Mutating a nanobody against a HicB-like antitoxin protein

The target was the HicB-like antitoxin of toxin-antitoxin system domain-containing protein from Lactobacillales.

Target sequence: MLFYLAVFTQGERYITVTFPDIPSAITQGKTQEEALEMAQEVLGFALEDYEKYPKASDIVELQKQHPESTIAVIGIDMAAYNRRYHSKKAPNPFD

Starting nanobody sequence: QVQLQESGGGLVQAGGSLRLSCAASGRIPDNTLMAWFRQTPGKEREFVAAIFWGDGEPLYADSVKGRLTISRGNAKNTVSLQMNVLKPDDTAVYYCAAGDYDGGRYRRYWGQGTQVTVSS

This is the structural model for those sequences.
Amino acid sequence: MLFYLAVFTQGERYITVTFPDIPSAITQGKTQEEALEMAQEVLGFALEDYEKYPKASDIVELQKQHPESTIAVIGIDMAAYNRRYHSKKAPNPFD
Amino acid sequence: QVQLQESGGGLVQAGGSLRLSCAASGRIPDNTLMAWFRQTPGKEREFVAAIFWGDGEPLYADSVKGRLTISRGNAKNTVSLQMNVLKPDDTAVYYCAAGDYDGGRYRRYWGQGTQVTVSS
Repeated sequence: MLFYLAVFTQGERYITVTFPDIPSAITQGKTQEEALEMAQEVLGFALEDYEKYPKASDIVELQKQHPESTIAVIGIDMAAYNRRYHSKKAPNPFD
Repeated sequence: QVQLQESGGGLVQAGGSLRLSCAASGRIPDNTLMAWFRQTPGKEREFVAAIFWGDGEPLYADSVKGRLTISRGNAKNTVSLQMNVLKPDDTAVYYCAAGDYDGGRYRRYWGQGTQVTVSS
């Protein structure tokens, strides 16, 4: 079980989700519930590219950098993720 | 199925500028995230910039903030990346990407990439 911090930033129409420790993990949702769902999915997708998983940042320091954003802990079980998606992935030139 | 084609890469001197373009073929859903990533050999892909097909604000990596500008292009179904004050560290293959949510699955589509080389 891996845990990473996600930064949720409310825009006019979308909540943007970024992971400071995983630059390729960026997505969005129209509601807070959708943004949370998308955060977990994009985290799994992005982590597939890593041989060694990145170190997680400290929440206190991250909150100082993003005073108007919500920070949440997003957990993922990569073994479960890989079982669900490994044999059914859409074509992707980086897979 | 969305297909993406990048153009505008090349060789440029440090301090110079380039404008990258990404043309999408097929239908692009309104809530699609369009993004630029870059990669050098032996390293992970690095996020550069993103813009939502709708009315979102552009997003930038800290390393490029103030130098690169993502926008919708003049042509239909295009996204552009204006790159100013280029540095040798900006040398990479630049990929256009589109991400969408498909009923419980996240999908991301990638172009073939365009090389940007910044000489000192």

All structures and binding outcomes here were computed, and none was measured.

The first mutant carried Gly99Gln in the binder's CDR3 (numbering is sequential along each chain). In this variant, the predicted interaction with the target was greatly strengthened. Glycine had made no steady contact, whereas glutamine hydrogen-bonded to the backbone of target Ile26 and lay against target Phe45, probably supplying a new anchor. The pose shifted: binder Tyr106 gained a hydrogen bond to target Thr27 and binder Arg108 a salt bridge to target Asp49, while binder Asn31 and Glu44 lost contacts. This mutant became the current lead.

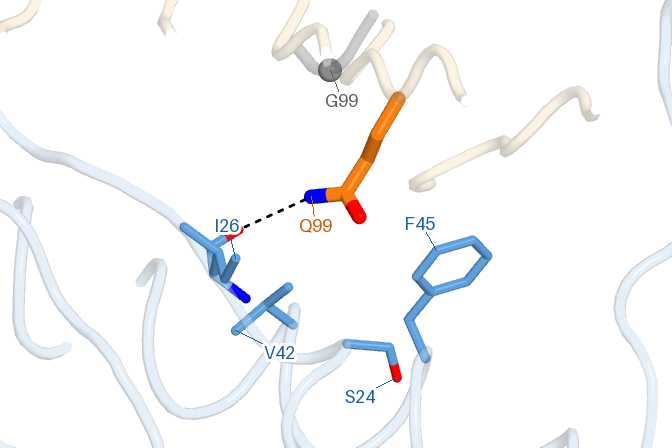
Gly99Gln, with the old residue in gray, the new side chain in orange and target Ser24, Ile26, Val42 and Phe45 in blue. Throughout, dashed lines are the polar contacts of just the one model drawn; only those that persist from model to model count as bonds in the text.

Relative to the current lead, Phe52Tyr+Tyr106Trp seemed in the model to strongly disfavor complex formation. In CDR2, Tyr52 kept the contact with target Gln28 but exchanged Thr27 for Tyr14. In CDR3, Trp106 still covered target Glu41, Val42 and Phe45 and reached Met38, but touched Thr27 without the former hydrogen bond. Either the added hydroxyl or the bulkier ring may have fitted poorly; their effects could not be separated.

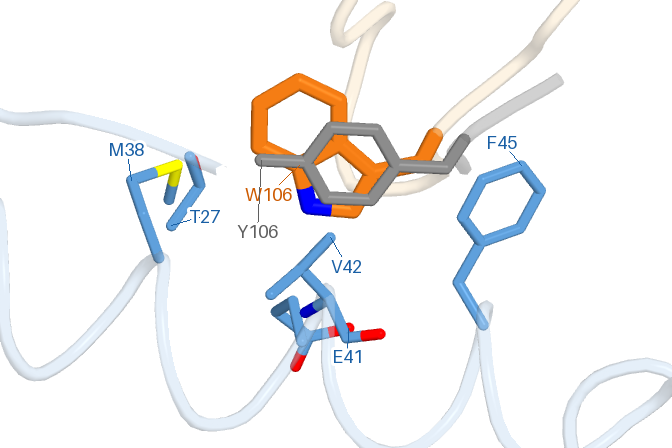
Tyr106Trp with target Thr27, Met38, Glu41, Val42 and Phe45.

Per the model, binding after Arg105Leu+Arg107Met moved sharply downward from the current lead. Of these CDR3 arginines, Arg105 had rested on target Tyr85 and Arg107 had only grazed target Phe45. With both replaced by uncharged, greasy side chains, the binder could not be placed reliably, so there were no new contacts to explain the result.

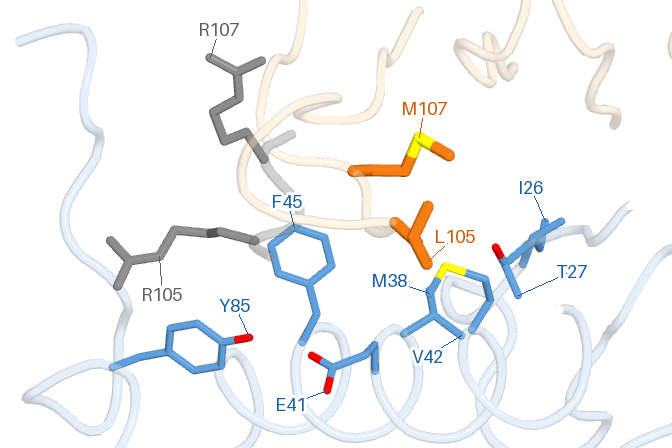
Arg105Leu+Arg107Met laid onto the earlier design's pose, with target residues including Phe45 and Tyr85.

For Arg105Ala+Arg107Phe, predicted binding deteriorated greatly against the current lead. A small side chain replaced the arginine beside target Tyr85, and an aromatic one replaced the arginine near target Phe45. Again no dependable pose emerged. Both double mutants removed the same positive charges, which suggested that CDR3 needed charge or polarity at one or both sites.

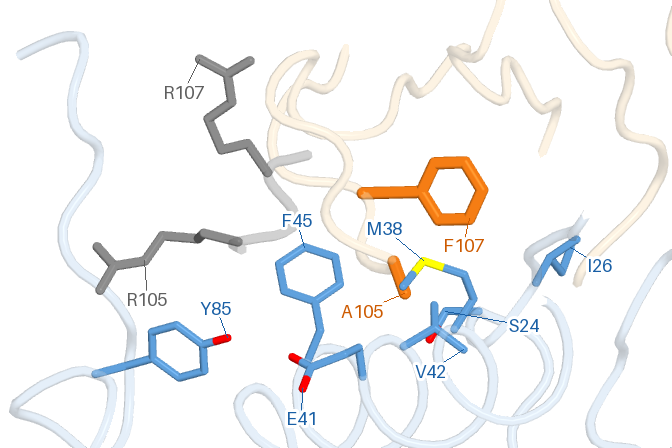
Arg105Ala+Arg107Phe laid onto the earlier design's pose, with target residues including Ser24, Phe45 and Tyr85.

After Tyr106Gly, the binder showed a large loss in predicted affinity relative to the current lead. Tyrosine had hydrogen-bonded to target Thr27 and covered the helical residues Glu41, Val42 and Phe45, while glycine scarcely reached Phe45. The pose shifted, breaking the bond from binder Gln99 to target Ile26 and the salt bridge from binder Arg108 to target Asp49. The ring probably both filled this surface and steadied the surrounding loop.

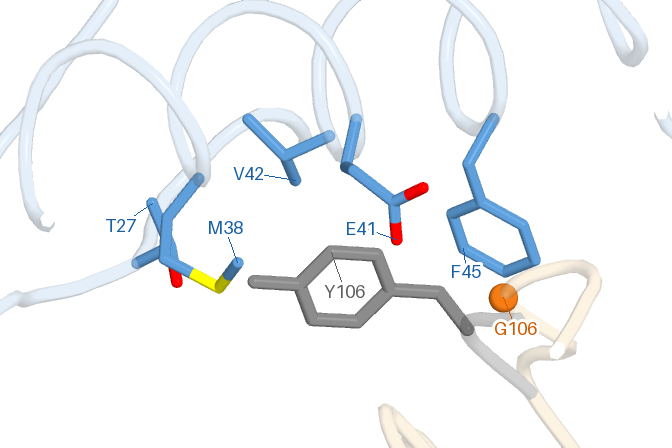
Tyr106Gly with target Thr27, Met38, Glu41, Val42 and Phe45.

Tyr106Phe left the nanobody a stronger predicted binder. Removing the hydroxyl gave up the hydrogen bond to target Thr27, but the ring still touched that residue, kept Glu41, Val42 and Phe45, and added Met38. This largely nonpolar patch apparently rewarded a plain aromatic ring more than a hydrogen bond. The mutant, carrying Gly99Gln+Tyr106Phe, became the current lead.

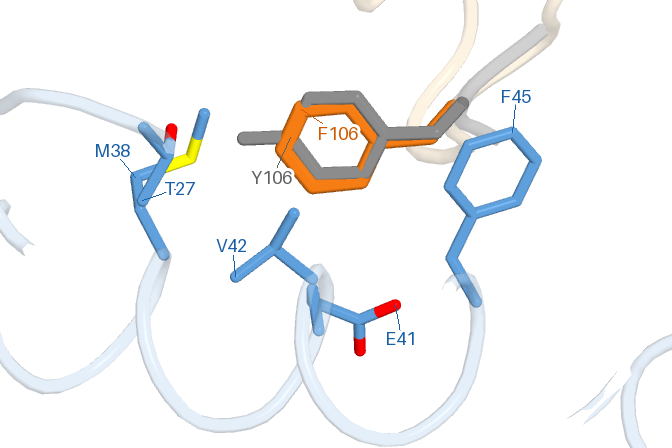
Tyr106Phe with target Thr27, Met38, Glu41, Val42 and Phe45.

In the Gln99Leu+Phe106Tyr variant, the modelled interaction was greatly weakened. Leucine, whose side chain cannot hydrogen-bond, lost glutamine's hold on target Ile26 and Phe45 and found no stable partner. Tyr106 regained its bond to target Thr27, while binder Phe47 left target Pro23 and binder Phe52 moved from target Ile26 and Thr27 to Tyr14. Restoring tyrosine undid the previous gain, and the size of the drop suggested a further cost from leucine, though it was not tested alone.

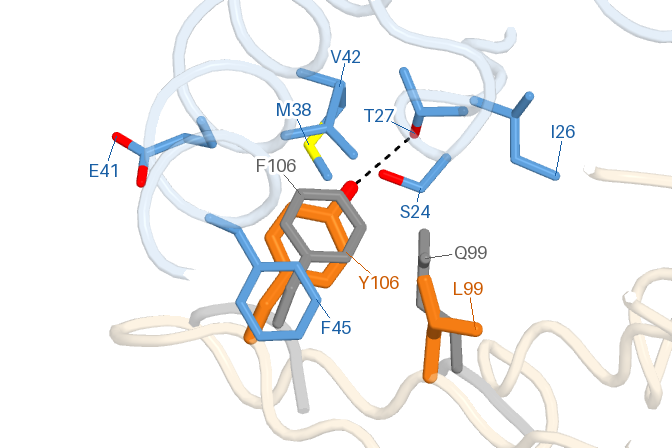
Gln99Leu+Phe106Tyr with target residues including Ile26, Thr27, Met38 and Phe45.

Relative to the current lead, Arg107Tyr was predicted to disfavor complex formation. Arginine had merely brushed target Phe45, whereas tyrosine lay against target Ser24 and hydrogen-bonded to its backbone. The binder moved, however, separating its Gln99 from target Phe45 and its Gly104 and Arg105 from target Tyr85. The new contacts around Ser24 seemed not to repay those losses.

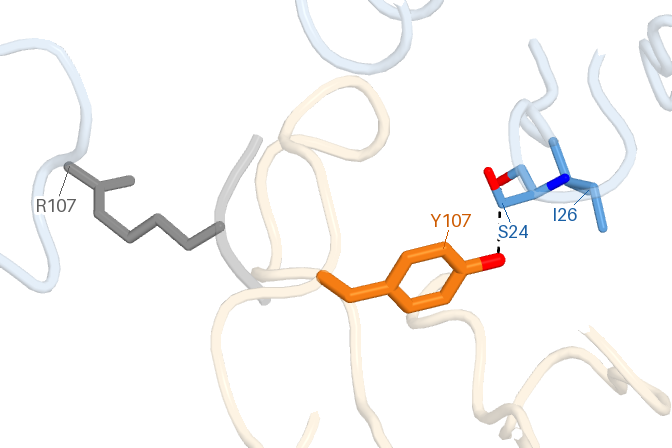
Arg107Tyr with target Ser24 and Ile26, the old binder laid onto the new pose.

Per the model, binding after Gln99Tyr fell far below that of the current lead. Tyrosine kept the contact with target Phe45, but its hydrogen bond went to the backbone of Ser24 instead of Ile26. Binder Arg108 lost its own bond to Ser24. The rigid ring may have displaced a neighbor's interaction while missing the backbone site that flexible glutamine could reach.

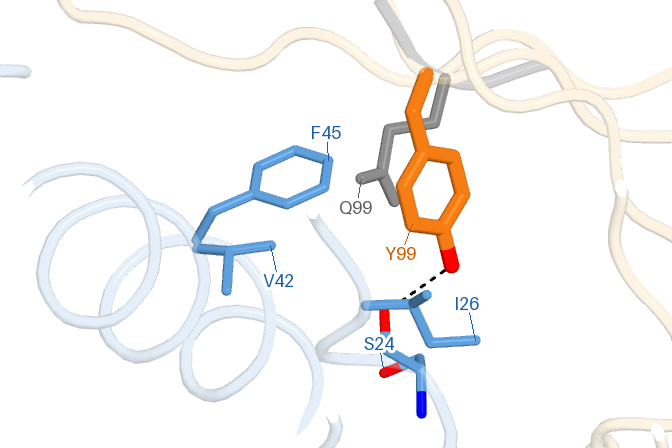
Gln99Tyr with target Ser24, Ile26, Val42 and Phe45.

For Phe106Glu, computed binding deteriorated sharply against the current lead. Glutamate hydrogen-bonded to target Thr27 and still touched Val42 and Phe45, but lost Met38 and Glu41. The salt bridge from binder Arg108 to target Asp49 also disappeared. A negative charge was probably ill suited to a greasy patch bordered by target Glu41, and again a bond to Thr27 did not match phenylalanine's packing.

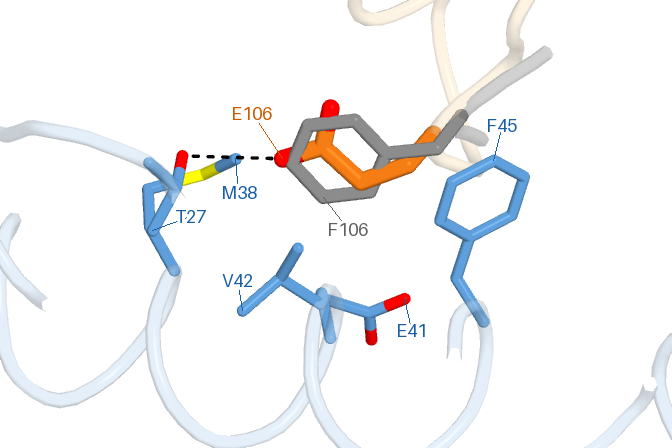
Phe106Glu with target Thr27, Met38, Glu41, Val42 and Phe45.

After Arg108Asn in CDR3, the binder was expected to have far less affinity than the current lead. Arginine had hydrogen-bonded to the backbone of target Ser24, lain along Phe45 and formed a salt bridge with Asp49. The shorter, neutral asparagine kept only Phe45, presumably lacking the reach and charge for the rest. As the pose shifted, binder Gln99 lost its bond to target Ile26 and binder Phe106 came away from target Thr27.

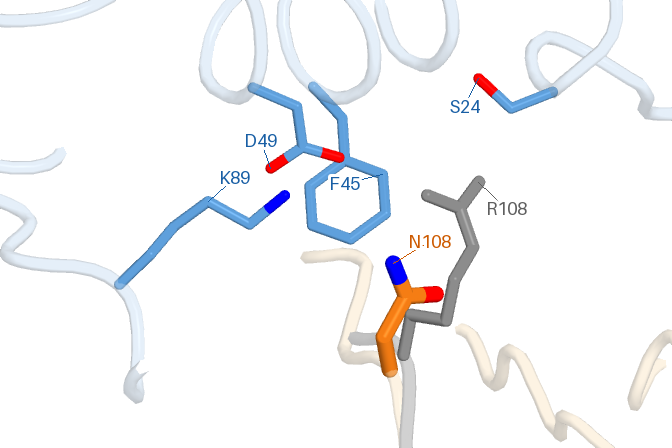
Arg108Asn with target Ser24, Phe45, Asp49 and Lys89.

Arg105Gly left the nanobody about as good a predicted binder as before, and was not carried forward. Glycine hardly touched target Tyr85, where arginine had rested, and binder Gly104 lost its backbone hydrogen bond to the same residue. Those contacts therefore appeared dispensable. This pointed toward position 107 as the trouble in the earlier double arginine replacements, although an effect of leucine or alanine at 105, or of losing both charges, remained possible.

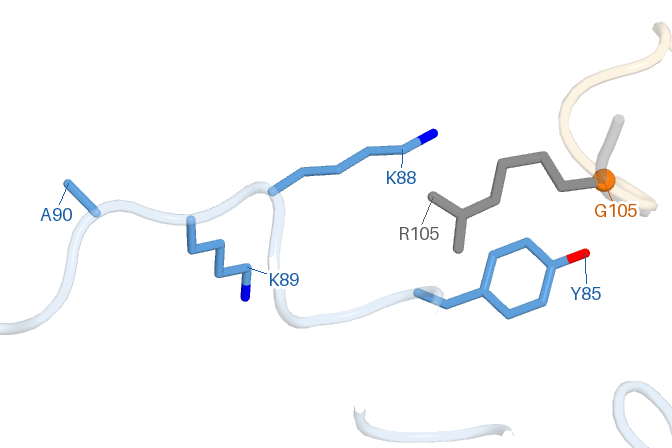
Arg105Gly with target Tyr85, Lys88, Lys89 and Ala90.

In the Asp55Thr variant, the predicted interaction was roughly preserved. This CDR2 position traded a salt bridge with target Arg13 for contact with the ring of target Tyr14, and binder Phe52 picked up target Thr16. The added packing may have offset the lost charge pair. The current lead stayed as it was.

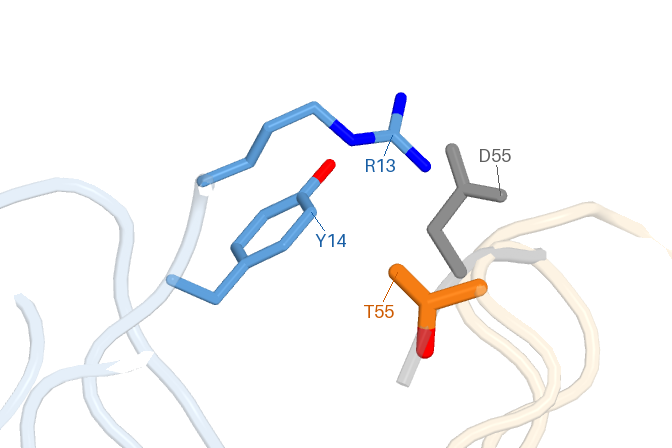
Asp55Thr with target Arg13 and Tyr14.

Relative to the current lead, Arg108Gly seemed in the model to heavily disfavor complex formation. Without the side chain, the links to target Ser24 and Asp49 vanished and only a faint contact with Phe45 remained. The binder shifted, and its Phe47, Phe52 and Leu59 parted from target Pro23, Ile26 and Thr18, respectively. Together with the asparagine result, this suggested that Arg108 helped set the orientation of the whole binder.

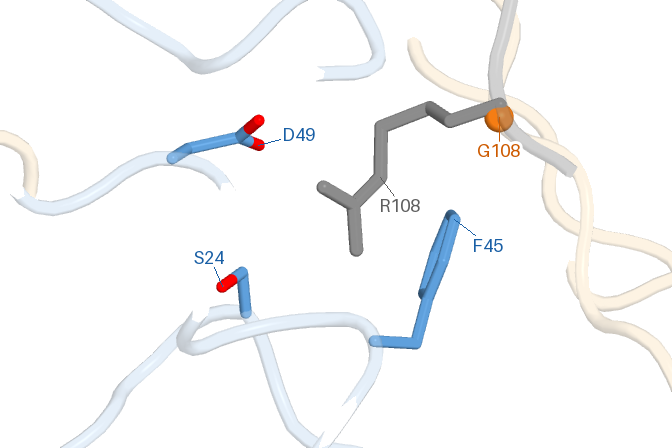
Arg108Gly with target Ser24, Phe45 and Asp49.

Per the model, binding after Asp55Thr+Glu57Leu moved upward from the current lead. Thr55 again exchanged target Arg13 for Tyr14, and binder Phe52 again gained target Thr16. Nearby in CDR2, Glu57 had lacked a steady partner, and leucine only skimmed target Thr16. Since Asp55Thr alone had been neutral, the gain seemed to come from Glu57Leu, by itself or in concert with threonine. So light a contact explained little, though removing an unpaired charge at the interface's edge may have helped. Both mutations entered the current lead.

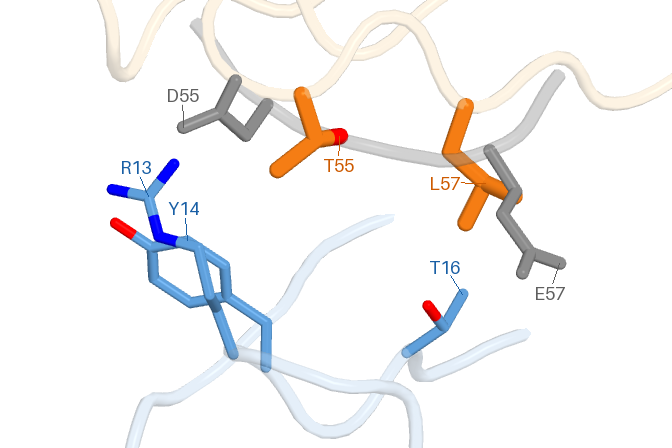
Asp55Thr+Glu57Leu with target Arg13, Tyr14 and Thr16.

For Tyr101Glu in CDR3, predicted binding persisted essentially unchanged from the current lead. Glutamate leaned on target Met38 as tyrosine had, and binder Arg105 gained a hydrogen bond to the backbone of target Tyr85. An aromatic ring seemed unnecessary here, perhaps because glutamate's carbon stem provided enough contact. The mutation was not kept.

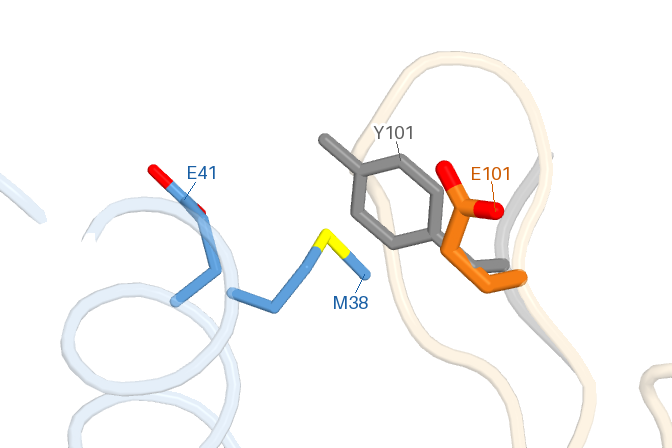
Tyr101Glu with target Met38 and Glu41.

The best design overall carried Asp55Thr+Glu57Leu+Gly99Gln+Tyr106Phe. It was predicted to bind far better than the starting nanobody, with a confidently modelled interface.

Final sequence: QVQLQESGGGLVQAGGSLRLSCAASGRIPDNTLMAWFRQTPGKEREFVAAIFWGTGLPLYADSVKGRLTISRGNAKNTVSLQMNVLKPDDTAVYYCAAQDYDGGRFRRYWGQGTQVTVSS

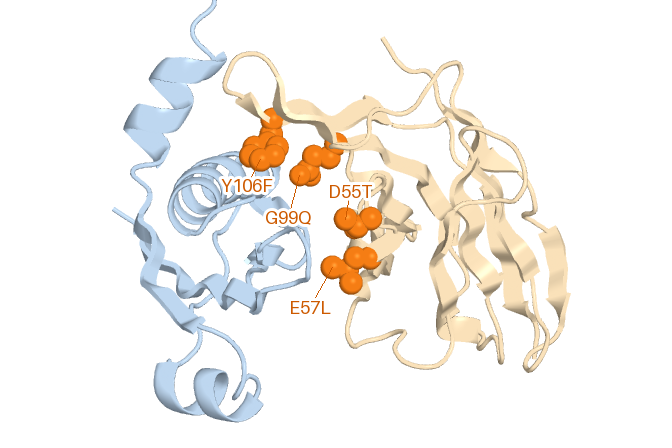
The whole final complex, with the target in pale blue, the binder in pale orange and the side chains that differ from the start as orange spheres.

The predictions favored a binder that gathered three CDR3 side chains around target Phe45. Position 99 did best with glutamine, flexible and polar enough to bond to the backbone of target Ile26. Position 106 did best with phenylalanine, a nonpolar ring spanning target Thr27 and the helix from Met38 to Phe45. Position 108 called for arginine, long and positively charged, to reach target Asp49. Around this core, binder Leu33, Phe37, Phe47, Phe52 and Leu59 formed a hydrophobic face against target Pro23, Ser24 and the strand bearing Ile26, although the framework positions were never varied. In CDR2, threonine at 55 with leucine at 57 was preferred to the acidic pair, while in CDR3 position 101 tolerated glutamate and position 105 tolerated glycine.

The predictions argued against glycine or tyrosine at 99, and probably leucine; against glycine or a negative charge at 106; and against short, neutral residues at 108. They also disfavored Phe52Tyr combined with Tyr106Trp, and every mutant that replaced binder Arg107, despite its slight contact with the target. An added hydrogen bond was not favored when it came at the expense of the core's existing contacts.